# Shaping a nanobody against a TfoX N-terminal domain

The starting design is a 123-residue nanobody set against a TfoX N-terminal domain-containing protein from Actinomycetes.

Target sequence: MLTGALALSMAYDEELADRIREVLSGETGVTEKAMFGGLAFLRNGNMAVAANREGHIMVRVPREETEEILGRDHVEPMVMSGREIKGWVHVDKAGVAADDQLRDWVRLGWDLVATLPPK

Starting nanobody: QVQLVESGGGLVQAGGSLRLSCAASGRDSKIDETGWFRQAPGKERESVAAINSGYPFIHYADSVKGRFTISRDNSKNTVYLQMNSLKPEDTAVYYCAATPPTGGTDGPDPTYWGQGTQVTVSS

Here is the predicted structure of the unmutated complex.
């Protein structure tokens, strides 16, 4: 019996996800992918942003701008295997509390992935 | 088909460490996410940690943050769970599970499961 599968589908803040959907409501090529730790939003198969259960977002950013962006309030590095990853940042709940804040972050990731080949 | 084989479980005293391994094999080897889950007797299975293969997306349950570290070695097709500062409440059967790259909207139900490895933490 796989009742735990429904618990896994609640791995993100539903209100935050709805706010992201509103930012993207006029866009084409939008797909959503539920993951064990969040909900990803993809443009033509390229992940641009993801929401987690804590109300944080992961945002794809230009690799060369990562260090500058990490200097902003409420932005934390993405860490994998003890190493900071260029090209992605975490933005905490306070950093996306206002709708204009969220929109600017989502647009940053969304516009960036438009320059990538579709997947 | 993908086959997942866990190893590294065992008995350890509280405060100790264990490293679990999840080796993936099979001809069709595309895996999108690999996760560790655990189930203690009389409790529901819960997510412990997960790692994505194509993006730097890592998830930890609140109960293990700061103590457990998930990592992967793509050259060996293996995902690891380093468990430090173990507590008796970490006692459970630990399962590795994985999903293929799919665009489904039905949630992240794992497609492949290992058989599980027992972890017992004594006081």
């Amino acid at each position: 019996m796989l009742t735990g599968a429904l618990a896994l589908s609640m791995a993100y803040d539903e209100e935050l996800a709805d706010r992201i959907r509103e930012v993207l409501s006029g866009e084409t090529g939008v797909t959503e992918k539920a993951m064990f730790g969040g909900l990803a939003f993809l443009r033509n198969g390229n992940m641009a942003v993801a929401a987690n259960r804590e109300g944080h977002i992961m945002v794809r950013v230009p690799r060369e701008e990562t260090e500058e962006i990490l200097g902003r309030d409420h932005v934390e590095p993405m860490v994998m295997s003890g190493r900071e990853i260029k090209g992605w940042v975490h933005v905490d709940k306070a950093g996306v509390a206002a709708d204009d804040q969220l929109r600017d972050w989502v647009r940053l990731g969304w516009d960036l992935v438009a320059t990538l080949p579709p997947k | 088909q993908v086959q997942l084989v866990e190893s590294g479980g065992g008995l350890v005293q509280a405060g100790g460490s264990l490293r679990l391994s999840c080796a993936a094999s099979g001809r069709d080897s595309k895996i999108d996410e690999t996760g560790w889950f655990r189930q203690a007797p009389g409790k529901e299975r819960e997510s412990v940690a997960a790692i994505n293969s194509g993006y730097p997306f890592i998830h930890y349950a609140d109960s293990v943050k700061g103590r457990f570290t998930i990592s992967r070695d793509n050259s060996k097709n293996t995902v690891y769970l380093q468990m430090n500062s173990l507590k008796p409440e970490d006692t459970a059967v630990y399962y590795c599970a994985a999903t293929p790259p799919t665009g489904g909207t039905d949630g992240p139900d794992p497609t492949y499961w290992g058989q599980g490895t027992q972890v017992t933490v004594s006081s």

Every structure and outcome here is a computational prediction, untested by experiment. Numbering runs sequentially along each chain and follows no antibody scheme.

The nanobody surrounds the target's loop residue F36 with E33 from CDR1, F37 from the framework, A50 from CDR2, and T99, P108 and P110 from CDR3. Its CDR2 residues Y55 to I58 lie across a largely nonpolar target surface that includes M35, M47, M58, M80, I85 and W88. Salt bridges join binder D32 to target K33 and binder K65 to target E54.

Substitutions always refer to the binder, and each variant is built from and compared with the running best.

## Variant 1

Q: What does D32→A in CDR1 do?

A: It ranks worse and is dropped. Binder D32 forms a salt bridge with target K33, which alanine cannot do. The variant has no reliably predicted placement, suggesting that this charge pair helps position the nanobody.

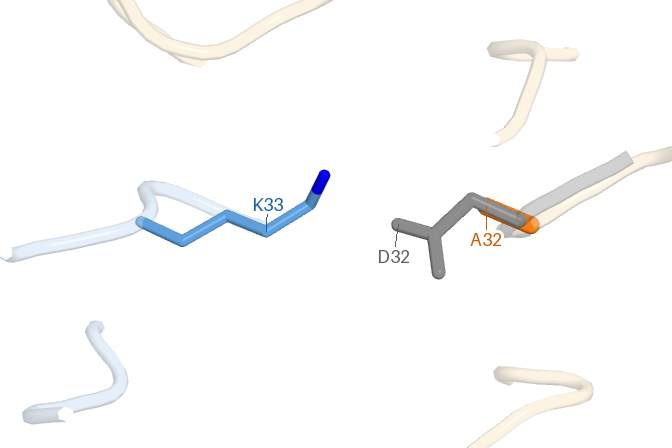
D32→A beside target K33, with the old side chain in gray, the new one in orange and the target in blue. Here and below, any dashes link polar atoms that lie close in one sampled model; the text goes by what most predictions agree on, which may be fewer bonds.

## Variant 2

Q: How do F57→L and H59→R fare together in CDR2?

A: The variant is a far poorer predicted binder and is discarded. Binder F57 rests against target M35, G37, G38 and M58, and binder H59 against target G37. Afterwards the binding mode is uncertain. Losing the aromatic ring or adding a long, charged side chain could be responsible, but the pair cannot be separated.

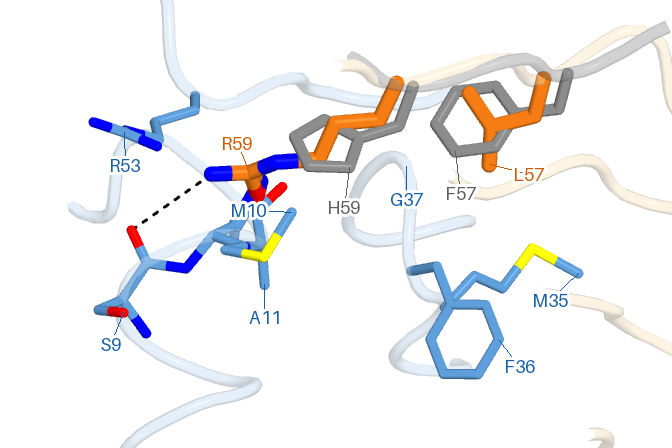
F57→L and H59→R near target M35, F36, G37 and R53.

## Variant 3

Q: What follows from N52→L in CDR2?

A: It is expected to enhance affinity and becomes the running best. Asparagine grazes target M35, while leucine grazes both M35 and M47. The nanobody shifts: its A97 meets target F36, its P110 leaves F36, and its P108 leaves target A34. A nonpolar side chain plausibly suits the methionines, though such light contact may not explain the whole gain.

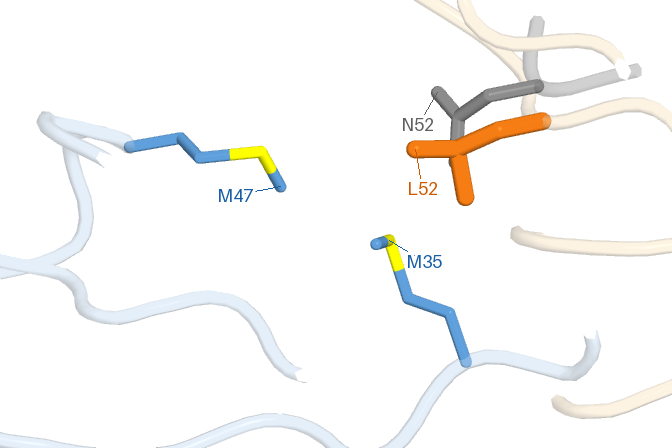
N52→L beside target M35 and M47.

## Variant 4

Q: What is the effect of P56→I in CDR2?

A: The variant ranks far worse, so proline stays. Binder P56 nestles against target M80, I85 and W88, whereas the isoleucine variant cannot be placed with confidence. Both residues are nonpolar, so proline's compact shape or its restraint of the backbone may be what matters.

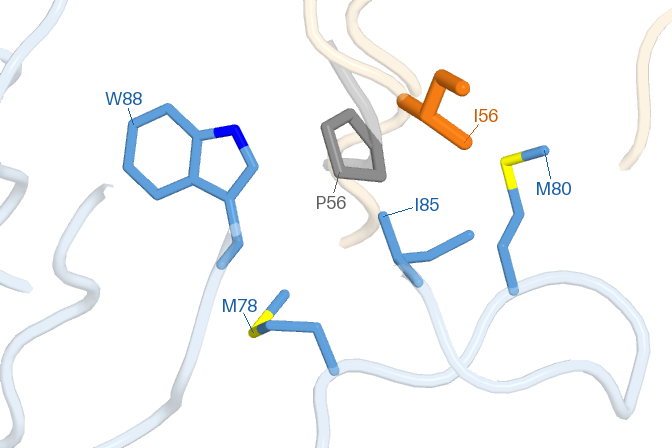
P56→I among target M78, M80, I85 and W88.

## Variant 5

Q: How does E33→W in CDR1 turn out?

A: It is expected to reduce affinity sharply and is rejected. Binder E33 lies against target M35 and F36 and hydrogen-bonds to the F36 backbone. Tryptophan is bulkier and lacks the carboxylate, a good hydrogen-bond acceptor, and no dependable complex emerges.

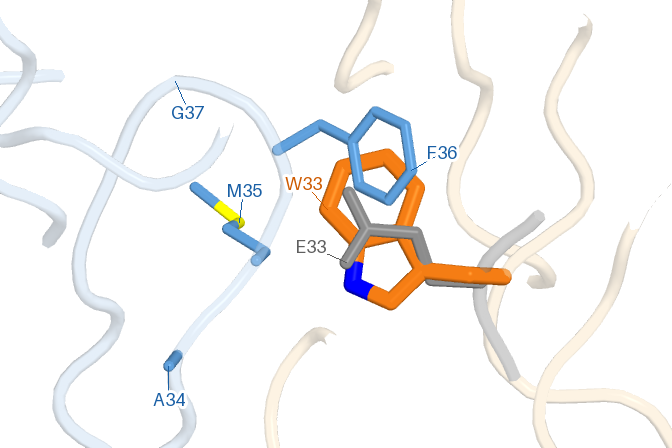
E33→W next to target A34, M35, F36 and G37.

## Variant 6

Q: And E33→I at the same position?

A: This too is a much poorer predicted binder, and glutamate remains. The placement is again uncertain. Since a smaller nonpolar residue also fares badly, the likely common cause is loss of the hydrogen bond to the target's F36 backbone.

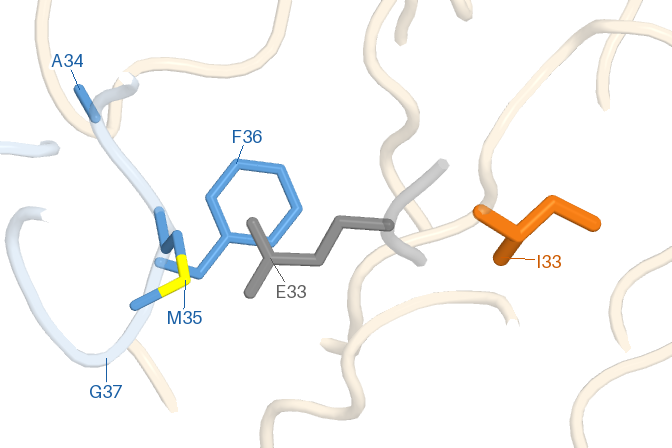
E33→I laid onto the earlier design's pose, with target A34, M35, F36 and G37.

## Variant 7

Q: What does Y55→F in CDR2 do?

A: It ranks worse and is not kept. Binder Y55 touches target M47 and W88 and hydrogen-bonds to K119 and the M47 backbone. Phenylalanine keeps only the nonpolar M47 contact. The nanobody shifts, bringing its P110 to target F36 and taking its A97 and T99 away. The tyrosine hydroxyl appears to help hold the ring in place.

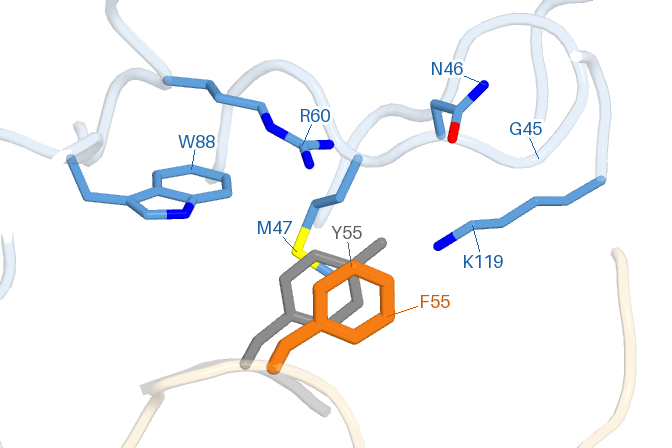
Y55→F near target M47, R60, W88 and K119.

## Variant 8

Q: What comes of A97→L at the base of CDR3?

A: A large reduction in affinity is expected, so alanine stays. Binder A97 sits against target F36, and with leucine the prediction settles on no trustworthy arrangement. The larger side chain probably takes up space that F36 needs.

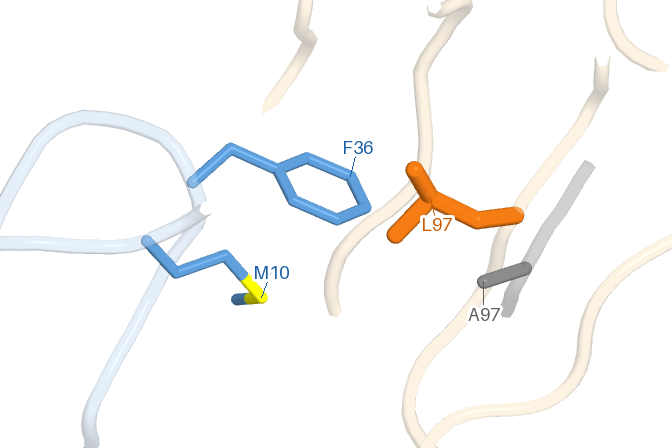
A97→L beside target M10 and F36.

## Variant 9

Q: How does Y55→W in CDR2 compare with the running best?

A: It is a poorer predicted binder and is set aside. Tryptophan touches target M47 but loses tyrosine's hydrogen bonds and its contact with target W88. In the shifted complex, binder P108 gains target A34 and M35, and binder P110 replaces A97 against target F36. A larger ring apparently cannot stand in for tyrosine's hydroxyl and fit.

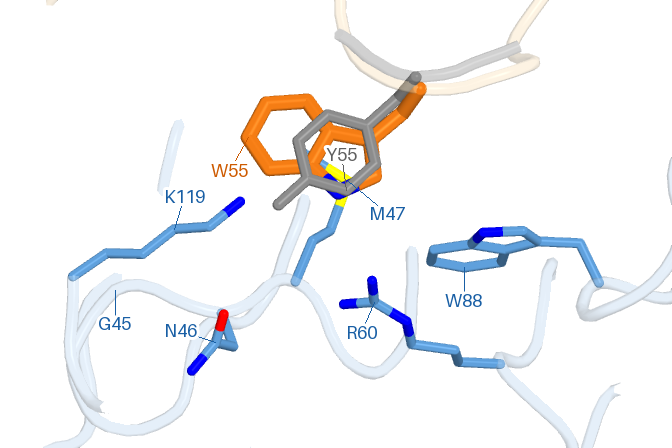
Y55→W near target M47, R60, W88 and K119.

## Variant 10

Q: What happens with T99→K in CDR3?

A: The variant ranks better and takes over as the running best. Lysine keeps threonine's contact with target F36 and adds a hydrogen bond to the target's A34 backbone. Binder T105 and D106 also form hydrogen bonds with the backbone of target E32, although binder A97 loses touch with F36. Lysine's reach seems to help fasten CDR3 along this target strand.

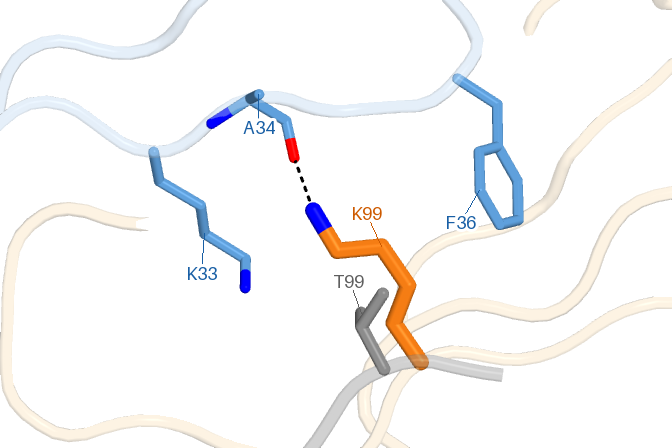
T99→K with target K33, A34 and F36.

## Variant 11

Q: What is the result of I58→T in CDR2?

A: It ranks about the same, and the running best stands. Isoleucine leans on target M80, which the smaller threonine only brushes, while the salt bridge from binder K65 to target E54 reappears. These changes may offset each other, or the M80 contact may matter little.

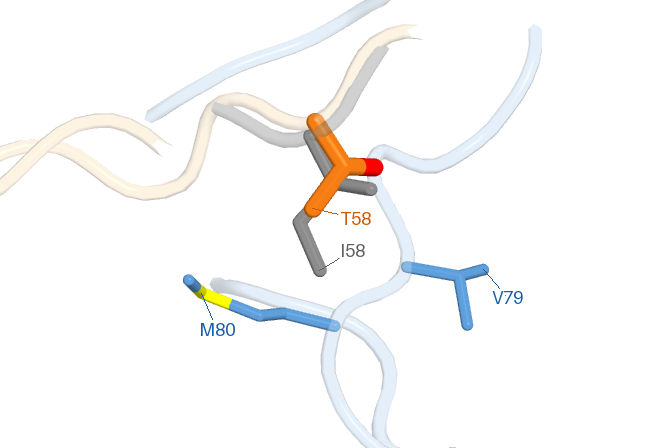
I58→T beside target V79 and M80.

## Variant 12

Q: What does K99→R in CDR3 do?

A: It is expected to reduce affinity, so lysine is retained. Arginine still touches target F36 and bonds to the A34 backbone, but binder T105 and D106 lose their hold on target E32. With the charge unchanged, the broader tip of arginine may be disturbing the rest of the loop.

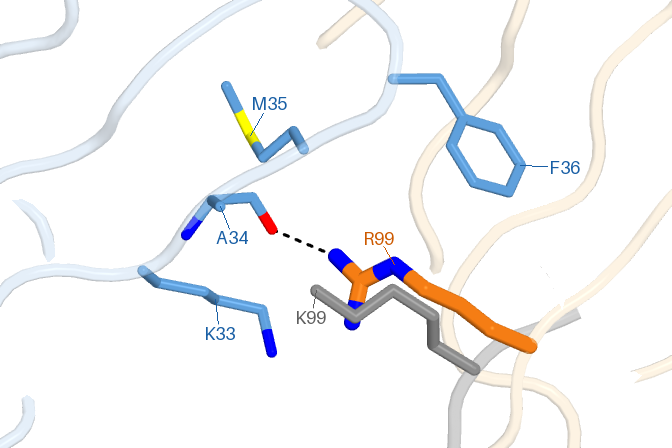
K99→R with target K33, A34, M35 and F36.

## Variant 13

Q: How do G54→N and I58→T fare together in CDR2?

A: The variant is a better predicted binder, and both substitutions enter the running best. Binder T58 rests on target M80, and binder K65 again pairs with target E54. Binder position 54 makes no lasting target contact as either residue. Because I58→T alone is neutral, G54→N seems to contribute, by itself or in combination, but the contacts do not show how.

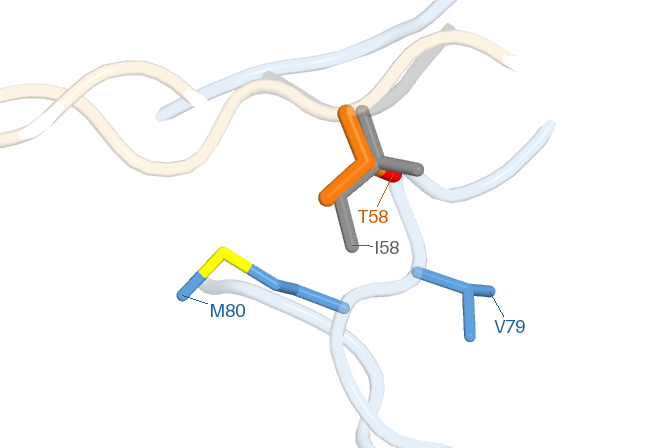
I58→T beside target V79 and M80.

## Variant 14

Q: What follows from Y55→E in CDR2 with T105→S in CDR3?

A: The pair ranks far worse and is dropped. Binder E55 touches target M47 and forms a salt bridge with K119, but loses W88 and the bond to the M47 backbone. Binder S105 and D106 let go of target E32. New contacts with target V79, S81 and E54 do not compensate, and this variant alone cannot apportion the blame.

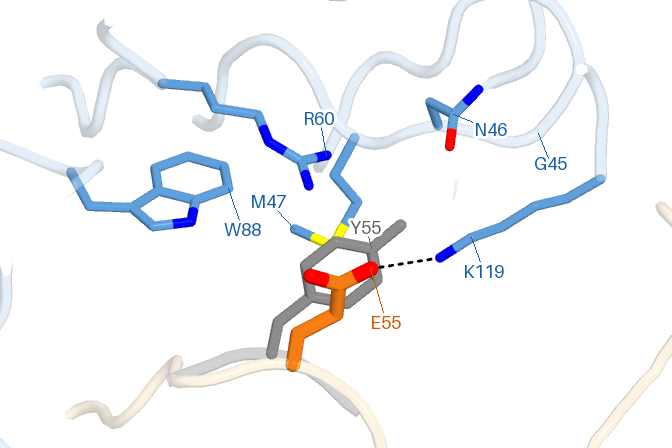
Y55→E near target M47, R60, W88 and K119.

## Variant 15

Q: What is the effect of T34→M in CDR1?

A: Affinity is expected to fall steeply, so threonine stays. Either residue only skims target F36. Binder A97 regains F36 and binder D62 meets target E54, but binder T105 and D106 detach from target E32. The longer methionine may act indirectly by displacing CDR3.

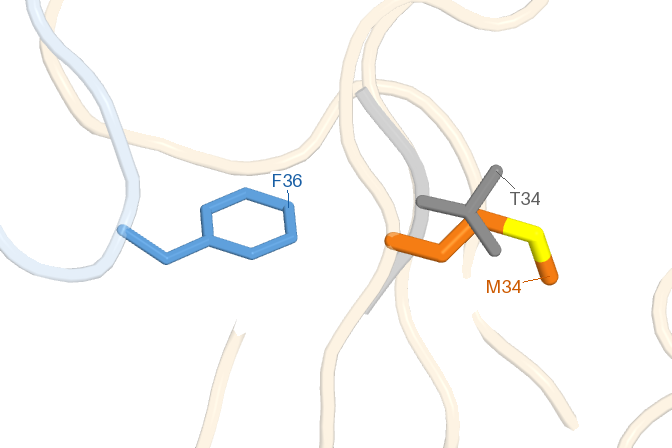
T34→M beside target F36.

## Variant 16

Q: How does D109→A in CDR3 turn out?

A: Predicted binding is essentially unchanged, and the substitution is not adopted. Aspartate lightly touches target A5 and L8, and alanine just L8. This side chain seems to contribute little at the target's helix.

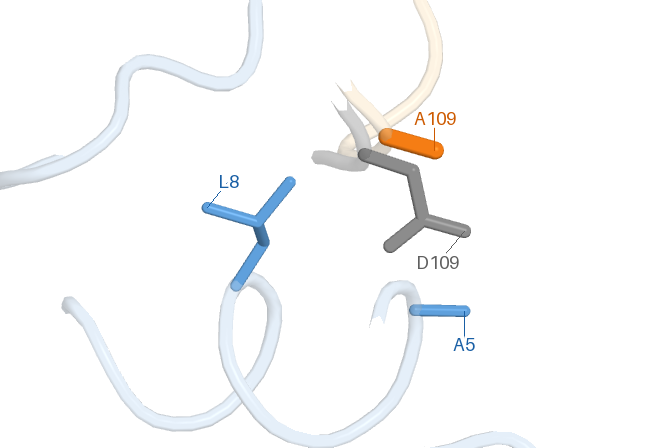
D109→A near target A5 and L8.

## Variant 17

Q: What does Y55→E in CDR2 do on its own?

A: It is a far poorer predicted binder and is rejected. Glutamate forms salt bridges with target R60 and K119, yet loses the bond to the M47 backbone, and both it and binder P56 part from target W88. Binder K65 loses its salt bridge too, and binder T105 its bond to target E32. Y55→E is thus enough for a large loss without T105→S. Complementary charge apparently cannot replace tyrosine's ring and hydroxyl.

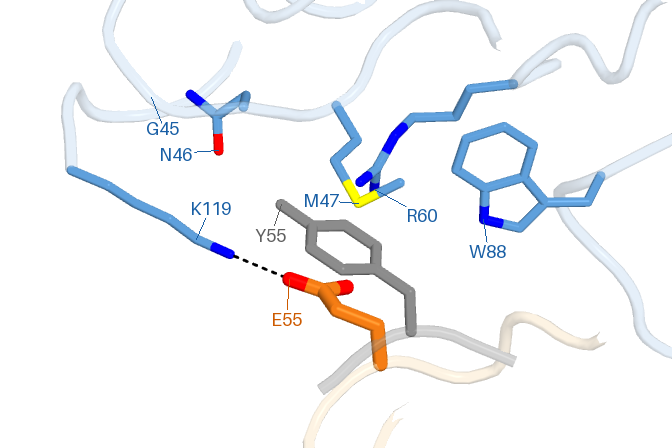
Y55→E near target M47, R60, W88 and K119.

## Variant 18

Q: What comes of P56→G in CDR2 with A98→E in CDR3?

A: The variant ranks far worse and is discarded, with no credible placement. Glycine removes the ring that meets target M80, I85 and W88 and loosens the backbone. Glutamate adds charge where binder A98 grazes target F36. Either could be responsible.

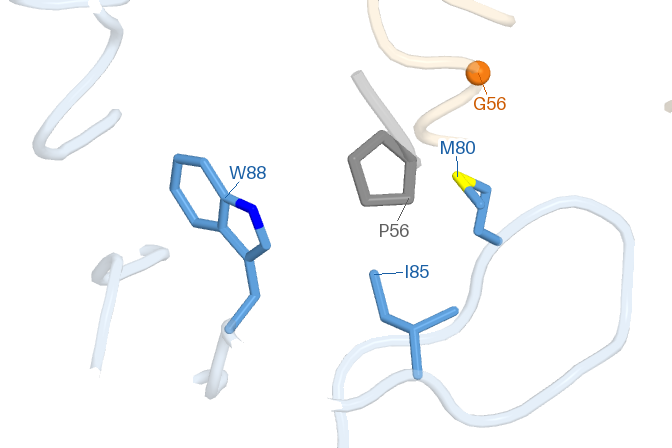
P56→G among target M80, I85 and W88.

## The final design

The best overall is variant 13, carrying N52→L, G54→N, I58→T and T99→K. It ranks far better than the start, and its interface is predicted with confidence.

Final nanobody: QVQLVESGGGLVQAGGSLRLSCAASGRDSKIDETGWFRQAPGKERESVAAILSNYPFTHYADSVKGRFTISRDNSKNTVYLQMNSLKPEDTAVYYCAAKPPTGGTDGPDPTYWGQGTQVTVSS

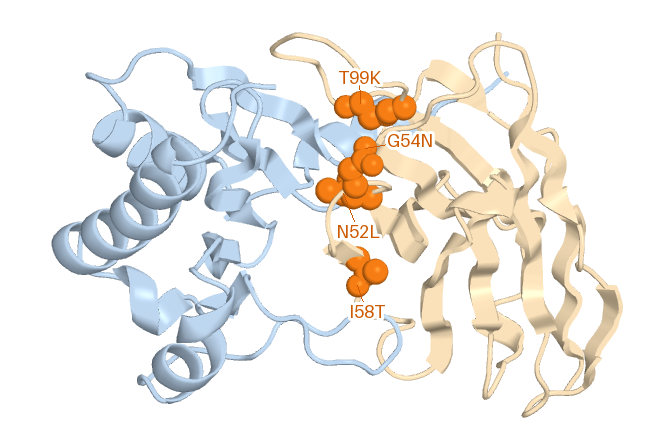
The final complex, with the target in pale blue, the binder in pale orange and side chains that differ from the start as orange spheres.

## What this target wants

The predictions favor a close fit around target F36, lined by binder E33, F37, A50, K99 and P110, with E33 bonding to the target backbone. Avoid nonpolar replacements for E33 and extra bulk at binder positions 34 and 97.

Along the target strand from E32 to A34, they favor an acidic binder D32 facing K33, and lysine rather than threonine or arginine at binder position 99, with T105 and D106 free to bond to the strand's backbone.

On the target's methionine-rich surface around W88, they favor leucine at binder position 52, tyrosine at 55 and proline at 56. Binder F57 contacts this surface broadly, though it is never changed alone. Binder N54 with T58 is favored for unclear reasons, while positions 58 and 109 tolerate smaller side chains. Avoid trading binder Y55 for another aromatic or an acid, even when the trade brings new salt bridges.